# Designing a minibinder against the sheet of a GYD domain

A tyrosine on the first strand of the target, a GYD domain-containing protein from Planctomycetia, offers a binder both an aromatic ring to cover and hydrogen-bonding partners. Around it spreads a β-sheet rich in valine and threonine.

The target sequence is: MYVVYGTFVKPSSPGGCLALAEQALAAQGLAIVKGADGVDFLVVGGNDLVTLTTVAVPQPGGTWMVVSASSPDANVATQARDVIRGMIETTPVA

The starting minibinder, of 67 residues, is: NLKRRKLSKKERRRLRIILEQIENNPLLSDEEKEVHKSLMIVLFAYGPDGMEEGEYSKEEVIEKAKQ

Backbone model:
Amino acid sequence: MYVVYGTFVKPSSPGGCLALAEQALAAQGLAIVKGADGVDFLVVGGNDLVTLTTVAVPQPGGTWMVVSASSPDANVATQARDVIRGMIETTPVA
Amino acid sequence: NLKRRKLSKKERRRLRIILEQIENNPLLSDEEKEVHKSLMIVLFAYGPDGMEEGEYSKEEVIEKAKQ
């Protein structure tokens, strides 16, 4: 099993960033499970080939995002991380 | 060789919550839970410089978290 990750900071609220992560995962057709029913740091998306864990960590002035993909196939993990990271990083939070 | 930074009380609480949310997520296998928890431990303990972005085996991530 391989993991491929990336991190970046968005100048947006943690809740907004996590909602955007959920939208990005949904746009890729992944099954989605959020971490908790209240304040949540985590949303997970996946299918038979890859699982993505997105974490939104509050910090002053924004959100530290962690996007990690795991798969038995390192190329699948890399591609999934690149797609989801790109969607979250480049899309403004409404 | 890399130095673990001392986490604030707030940072430790956030890490604990994140690890719990990973552990309780039904989409993650036991193996995936171990890997993703270890990654978050490394990122909190060492910051971005402790582990460069890229491809890692499960064993590499778990070993780094133990340091």
């Amino acid at each position: 099993m391989y993991v491929v990750y990336g991190t970046f900071v968005k100048p947006s609220s943690p809740g907004g960033c996590l909602a955007l992560a959920e939208q990005a995962l949904a746009a890729q057709g992944l099954a989605i499970v959020k971490g908790a029913d209240g304040v949540d740091f985590l949303v997970v998306g996946g299918n038979d080939l890859v699982t993505l864990t997105t974490v939104a960590v509050p910090q002053p002035g924004g959100t530290w995002m962690v996007v990690s993909a795991s798969s038995p196939d390192a190329n699948v993990a890399t591609q999934a991380r690149d797609v989801i990271r790109g969607m979250i990083e480049t899309t403004p939070v409404a | 060789n890399l130095k673990r930074r001392k986490l604030s009380k707030k940072e430790r609480r956030r890490l604990r919550i994140i690890l719990e949310q990973i552990e309780n997520n039904p989409l993650l296998s036991d193996e995936e839970k171990e890997v993703h928890k270890s990654l978050m431990i490394v990122l909190f303990a060492y910051g971005p410089d402790g582990m460069e972005e890229g491809e890692y085996s499960k064993e590499e991530v778990i070993e780094k978290a133990k340091q």

The binder lays helices 1 and 2 across the sheet and runs a short strand beside that tyrosine, target Y5. All structures and effects on binding are computed by a predictive model, not measured. Each variant is compared with its parent, the best design up to that point, and edits always refer to binder residues.

## The binder strand and its neighbouring loops

The first variant combines M51→L, in the loop that rests on target Y5, with E55→I, at a strand position touching target Y2, V4 and A74. It ranks higher and becomes the parent. Both new residues keep the same partners. Isoleucine plausibly suits a strand and its nonpolar neighbours better than glutamate does, although the two edits cannot be separated.

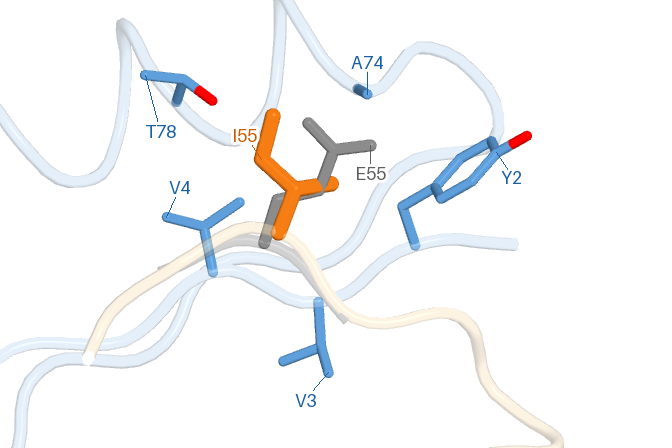
E55→I beside target Y2, V4 and A74, with the old side chain in gray, the new one in orange and target residues in blue. The close-ups each come from a single predicted structure, whose polar contacts are dashed; a bond that most other predictions lack is treated as absent in the text.

E52→K changes a loop residue that now only grazes target Y5, while K58→L changes a helix 3 residue whose backbone bonds to that of target M1. The modelled interface improves greatly, and both edits are carried forward. L58 keeps its bond, K52 pairs backbone to backbone with target T7, and binder L51 moves its hydrogen bond from target Y5 to T7. Extended pairing along the strand may explain the gain, but neither edit can take sole credit.

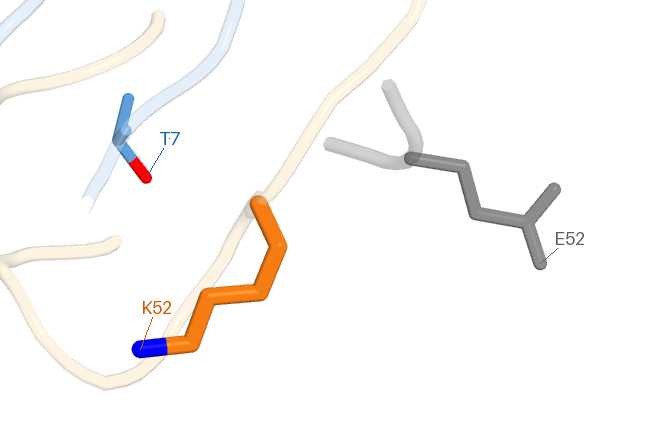
E52→K near target T7, with the old binder laid onto the new pose.

## Helices 1 and 2 and the loop between them

L27→R replaces a loop leucine lying against target A31, I32, V33, V44 and G45, and E53→V replaces a strand glutamate that forms a salt bridge with target R85. The rank is essentially unchanged, so the parent stays. R27 still reaches target V33 and V44 and adds hydrogen bonds to T51 and the N47 backbone. These may offset the salt bridge, which the loosely engaged V53 cannot form.

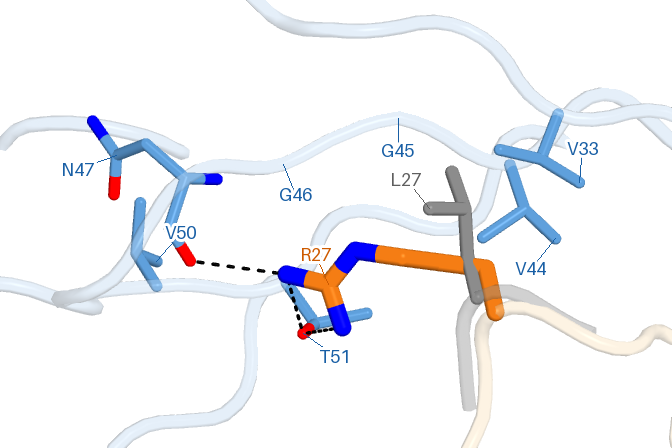
L27→R among target V33, V44, N47 and T51.

I18→L alters a helix 1 contact with target F41 and V55, and F44→Q a helix 2 contact with target V57 and W64. This variant is predicted to bind much more weakly. L18 trades target F41 for L42, and Q44 hardly reaches the former partners of the ring. Loss of nonpolar cover is a likely cause, with either edit possibly contributing.

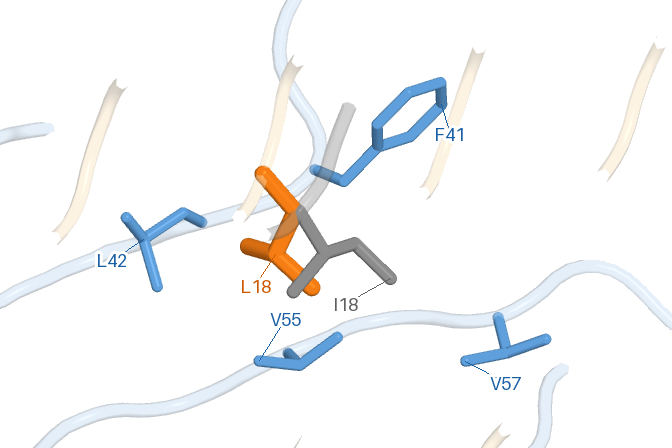
I18→L beside target F41, L42 and V55.

In helix 1, binder R14 lies against target F41 and P58 and hydrogen-bonds to the P58 backbone. R14→I is paired with F44→R, again at the contact with target V57 and W64. The pair is far inferior by the score. I14 keeps the packing without the bond, and R44 retains only W64, suggesting that a charged chain covers this patch poorly.

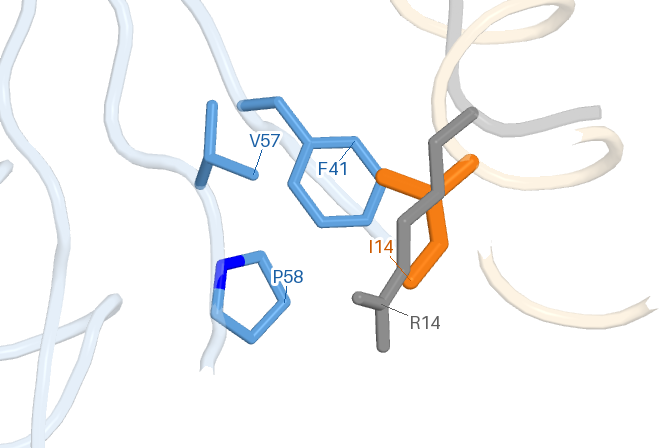
R14→I with target F41, V57 and P58.

R14→K revisits that arginine, together with I17→V, which shortens a helix 1 side chain touching target F41. The variant ranks level with the parent and is set aside. K14 preserves the bond to target P58, though not the packing, and V17 still meets F41, so this end of the helix seems to accept conservative changes.

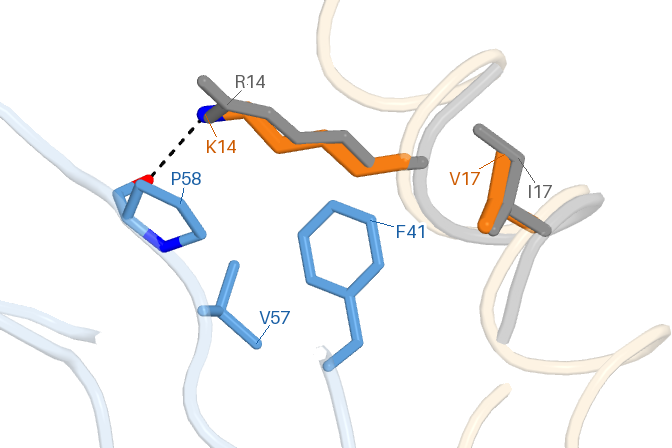
R14→K and I17→V near target F41 and P58.

E32→I replaces a helix 2 glutamate hydrogen-bonded to target T51, and L51→F enlarges the loop residue on target Y5. Predicted binding scarcely moves. I32 now rests against the threonine, while F51 keeps the contacts of the leucine. Nonpolar contact may substitute for the lost bond.

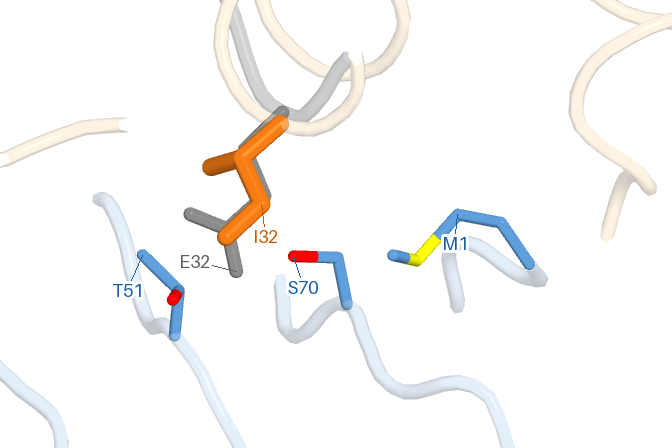
E32→I beside target M1, T51 and S70.

L27→Q and L51→Y put polar groups at the leucines covering the target's V33–V44 patch and Y5, respectively. The modelled interface deteriorates sharply. Q27 touches only V33, and binder N25 loses its bond to that residue's backbone, whereas Y51 stays on Y5. Unlike arginine, glutamine appears to give up the patch without making new bonds, though the tyrosine may share the blame.

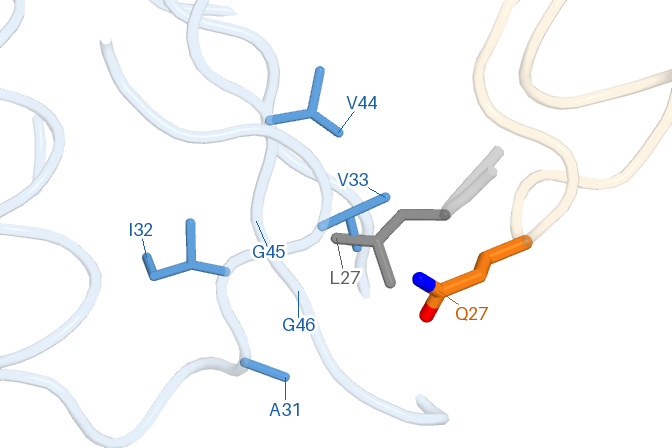
L27→Q with target A31, I32, V33, V44 and G45.

L27→H changes the same loop leucine, while F44→Y adds a hydroxyl to the ring on target V57 and W64. The variant ranks far lower. H27 retains only V33 and Y44 only V57, so the likely cost is thinner packing on both hydrophobic patches.

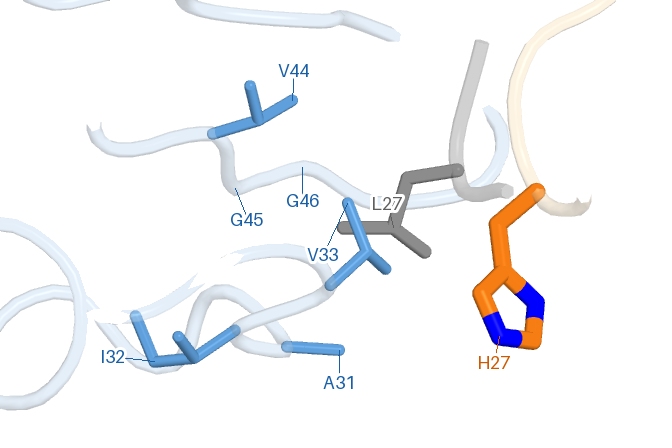
L27→H with target A31, V33, V44 and G45.

Q21→R replaces a helix 1 glutamine that bonds to the backbone of target V39 and F41 and touches L42, and E32→D shortens the partner of target T51. Much weaker binding is predicted. R21 keeps only the L42 contact, while D32 bonds to target T51 and S70. Since position 32 has already tolerated isoleucine, the lost glutamine bonds are the likelier cause.

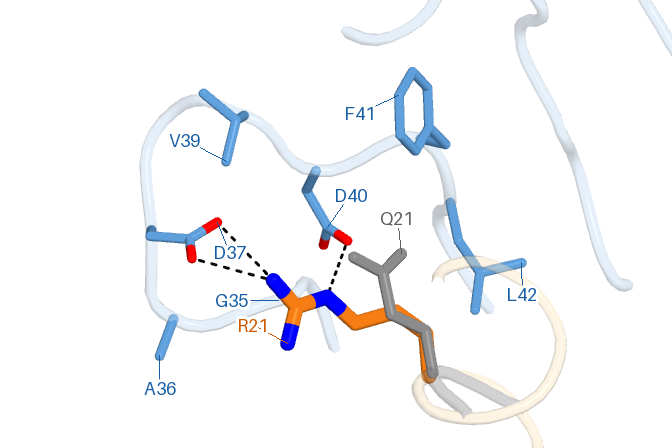
Q21→R beside target V39, D40, F41 and L42.

Within helix 2, V35→L enlarges a contact with target V3, and L43→I reshapes one with target Y5, T7, W64 and V66. The result is markedly inferior by the score. L35 still meets V3, but I43 loses T7, as do the backbones of binder L51 and K52. Branching nearer the backbone at position 43 may fit less well and disturb the nearby pairing.

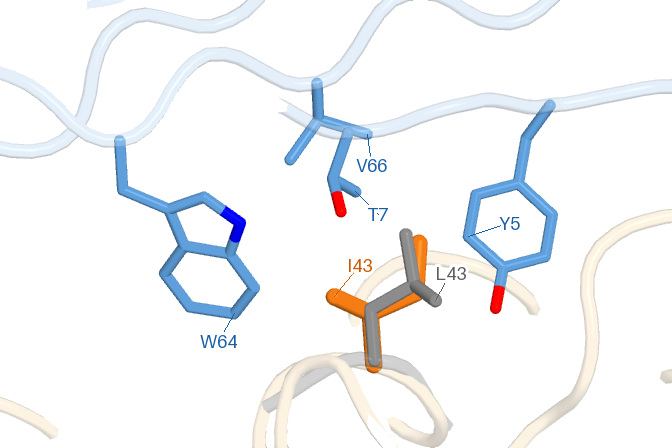
L43→I among target Y5, T7, W64 and V66.

## The rim of the site and the paired strands

R14→H changes the residue bonded to target P58, and L58→K restores the original lysine beside target M1. This variant ranks lower. H14 keeps its packing but lacks the hydrogen bond, and K58 keeps its backbone pairing. The result is consistent with a benefit from L58, though that residue's own contacts do not show why, and the histidine may also matter.

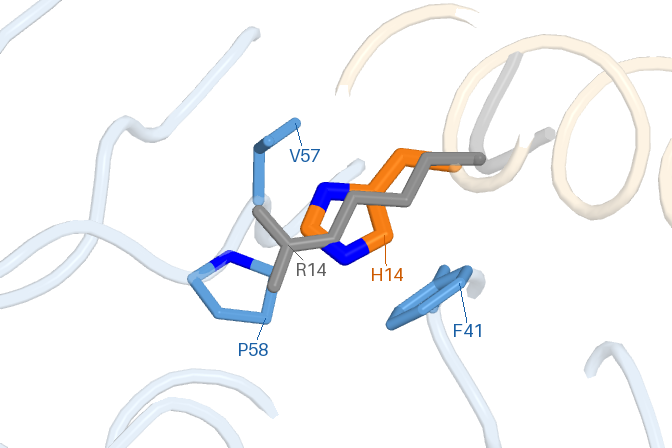
R14→H near target F41, V57 and P58.

L28→M alters a loop contact with target V44 and T51, while G54→W adds a large side chain where the binder strand pairs with the backbone of target Y5. The modelled interface deteriorates severely. M28 makes only glancing contact, and W54 loses the backbone bond. The strand may need glycine's small size or flexibility to lie close.

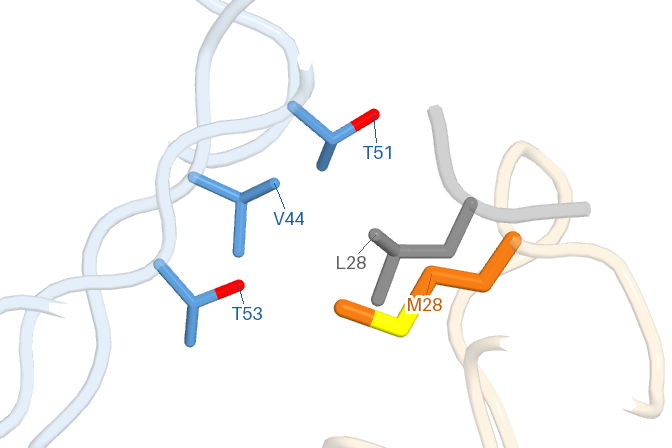
L28→M beside target V44, T51 and T53.

K52→E and I55→E return glutamates to the position paired with target T7 and the one touching target Y2 and V4. The variant is predicted to bind far more weakly. E52 bonds to target Y5 in place of T7, while E55 keeps its neighbours and regains A74. This agrees with the earlier gains and suggests that an acid is unwelcome at one or both positions.

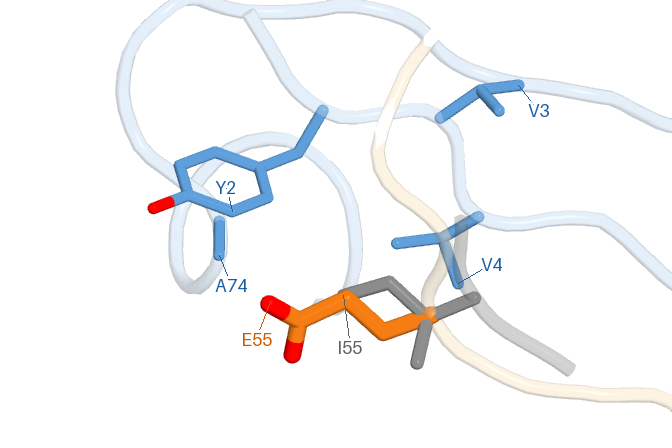
I55→E with target Y2, V4 and A74.

I18→Q makes the contact with target F41 and V55 polar, and F44→Y again modifies the ring on target V57 and W64. Together they rank far below the parent. Q18 loses V55, and Y44 merely brushes V57. Both sites probably favor wholly nonpolar side chains, since burying a polar group without a partner is costly.

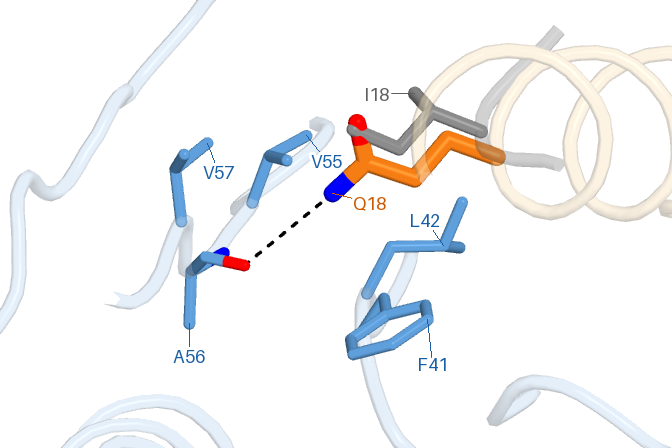
I18→Q beside target F41, V55 and V57.

P48→V replaces a loop proline resting on target W64, and S57→T adds a methyl group to a strand residue against target Y2. By the score, the variant is greatly inferior. T57 keeps its contact, but V48 leaves W64, and binder L51 and K52 lose their bonds to target T7. A change in loop shape could account for this.

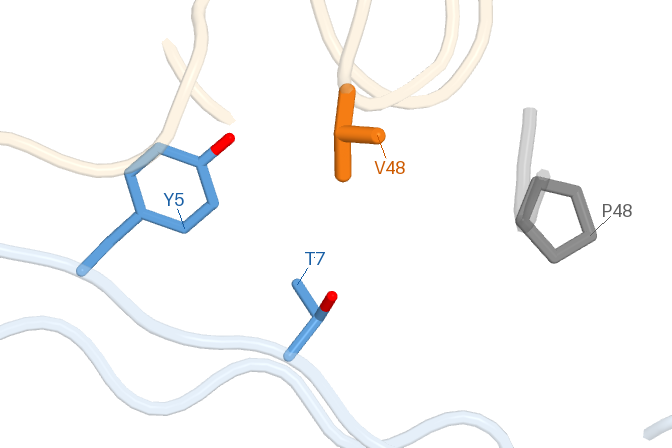
P48→V near target Y5 and T7, with the old binder laid onto the new pose.

G54→M changes the glycine paired with target Y5, and V61→D puts a charge at a helix 3 position that lightly touches target V3. The variant ranks far lower. It cannot be placed reliably on the target, so its contacts are unknown. Crowding at the strand and destabilization of helix 3 are both possible.

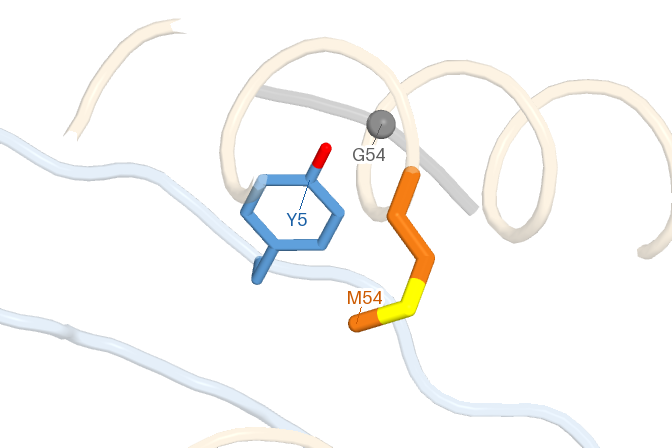
G54→M beside target Y5, with the variant laid onto the parent's pose.

R14→D reverses the charge next to target F41 and P58, and P48→A replaces the proline on target W64. Predicted binding is about the same, and the parent is kept. D14 touches only F41, but binder K10 takes over the bond to P58, which may compensate. Unlike valine, alanine at position 48 stays on W64.

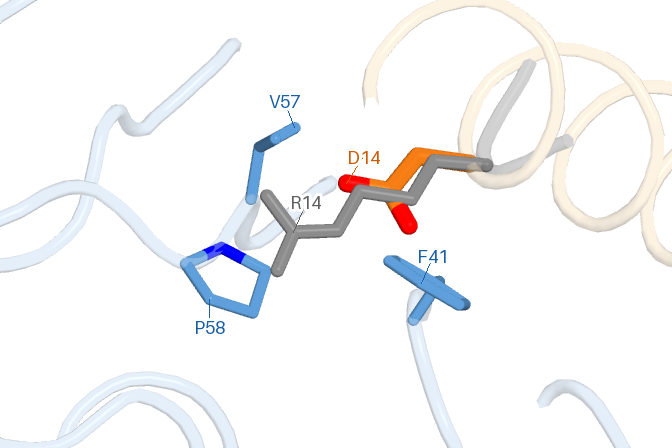
R14→D near target F41, V57 and P58.

V35→M lengthens the helix 2 residue on target V3, and K52→L removes the charge from the residue paired with target T7. The variant ties roughly with the parent and is not adopted. M35 also reaches target M1 and Y2, and L52 preserves the pairing. The backbone at position 52 thus seems more important than a positive charge.

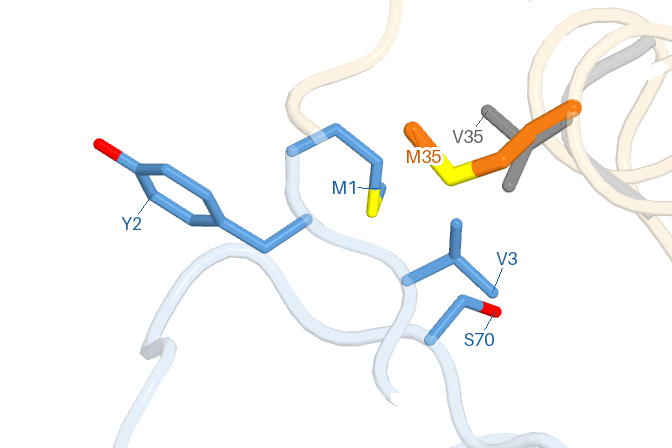
V35→M among target M1, Y2 and V3.

## The interface as a whole

The best design is the second variant, which carries M51→L, E52→K, E55→I and K58→L. It is predicted to bind much more tightly than the starting design, and its interface is modelled with confidence.

Its sequence is: NLKRRKLSKKERRRLRIILEQIENNPLLSDEEKEVHKSLMIVLFAYGPDGLKEGIYSLEEVIEKAKQ

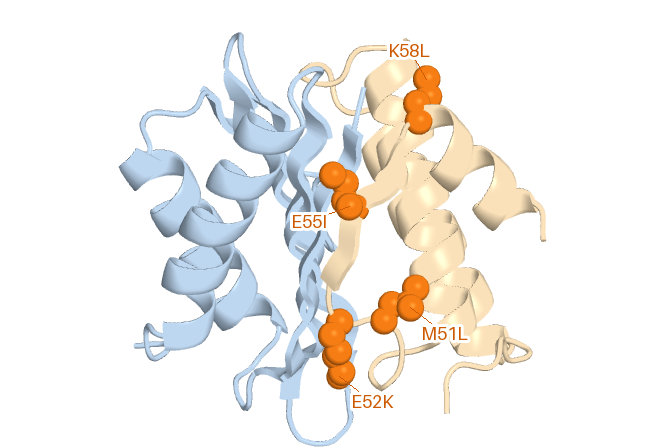
The final complex, with the target in pale blue, the binder in pale orange and the side chains that differ from the start as orange spheres.

The predictions favor a binder whose backbone pairs with the target from M1 through V3 and Y5 to T7. Along this stretch they favor binder G54, nonpolar L51, I55 and L58, and lysine or leucine over glutamate at 52. Across the sheet they favor closely fitted hydrophobic side chains: binder I18 on target F41 and V55, binder L27 and L28 around target V44, and binder L43 and F44 around target W64. Polar anchors accompany these, with binder Q21 bonding to the target backbone and binder H36, which is never edited, to target T53, S68 and S70.

Binder positions 14, 17 and 32 accept some substitutions, as does 27 when arginine supplies new bonds. The predictions disfavor variants with polar groups at 18 or 44, glutamine or histidine at 27, bulk at 54, or glutamates restored at 52 and 55, and even variants that swap leucine and isoleucine at 18 or 43 fare poorly. Because every edit is made in a pair, these preferences for single positions remain inferences.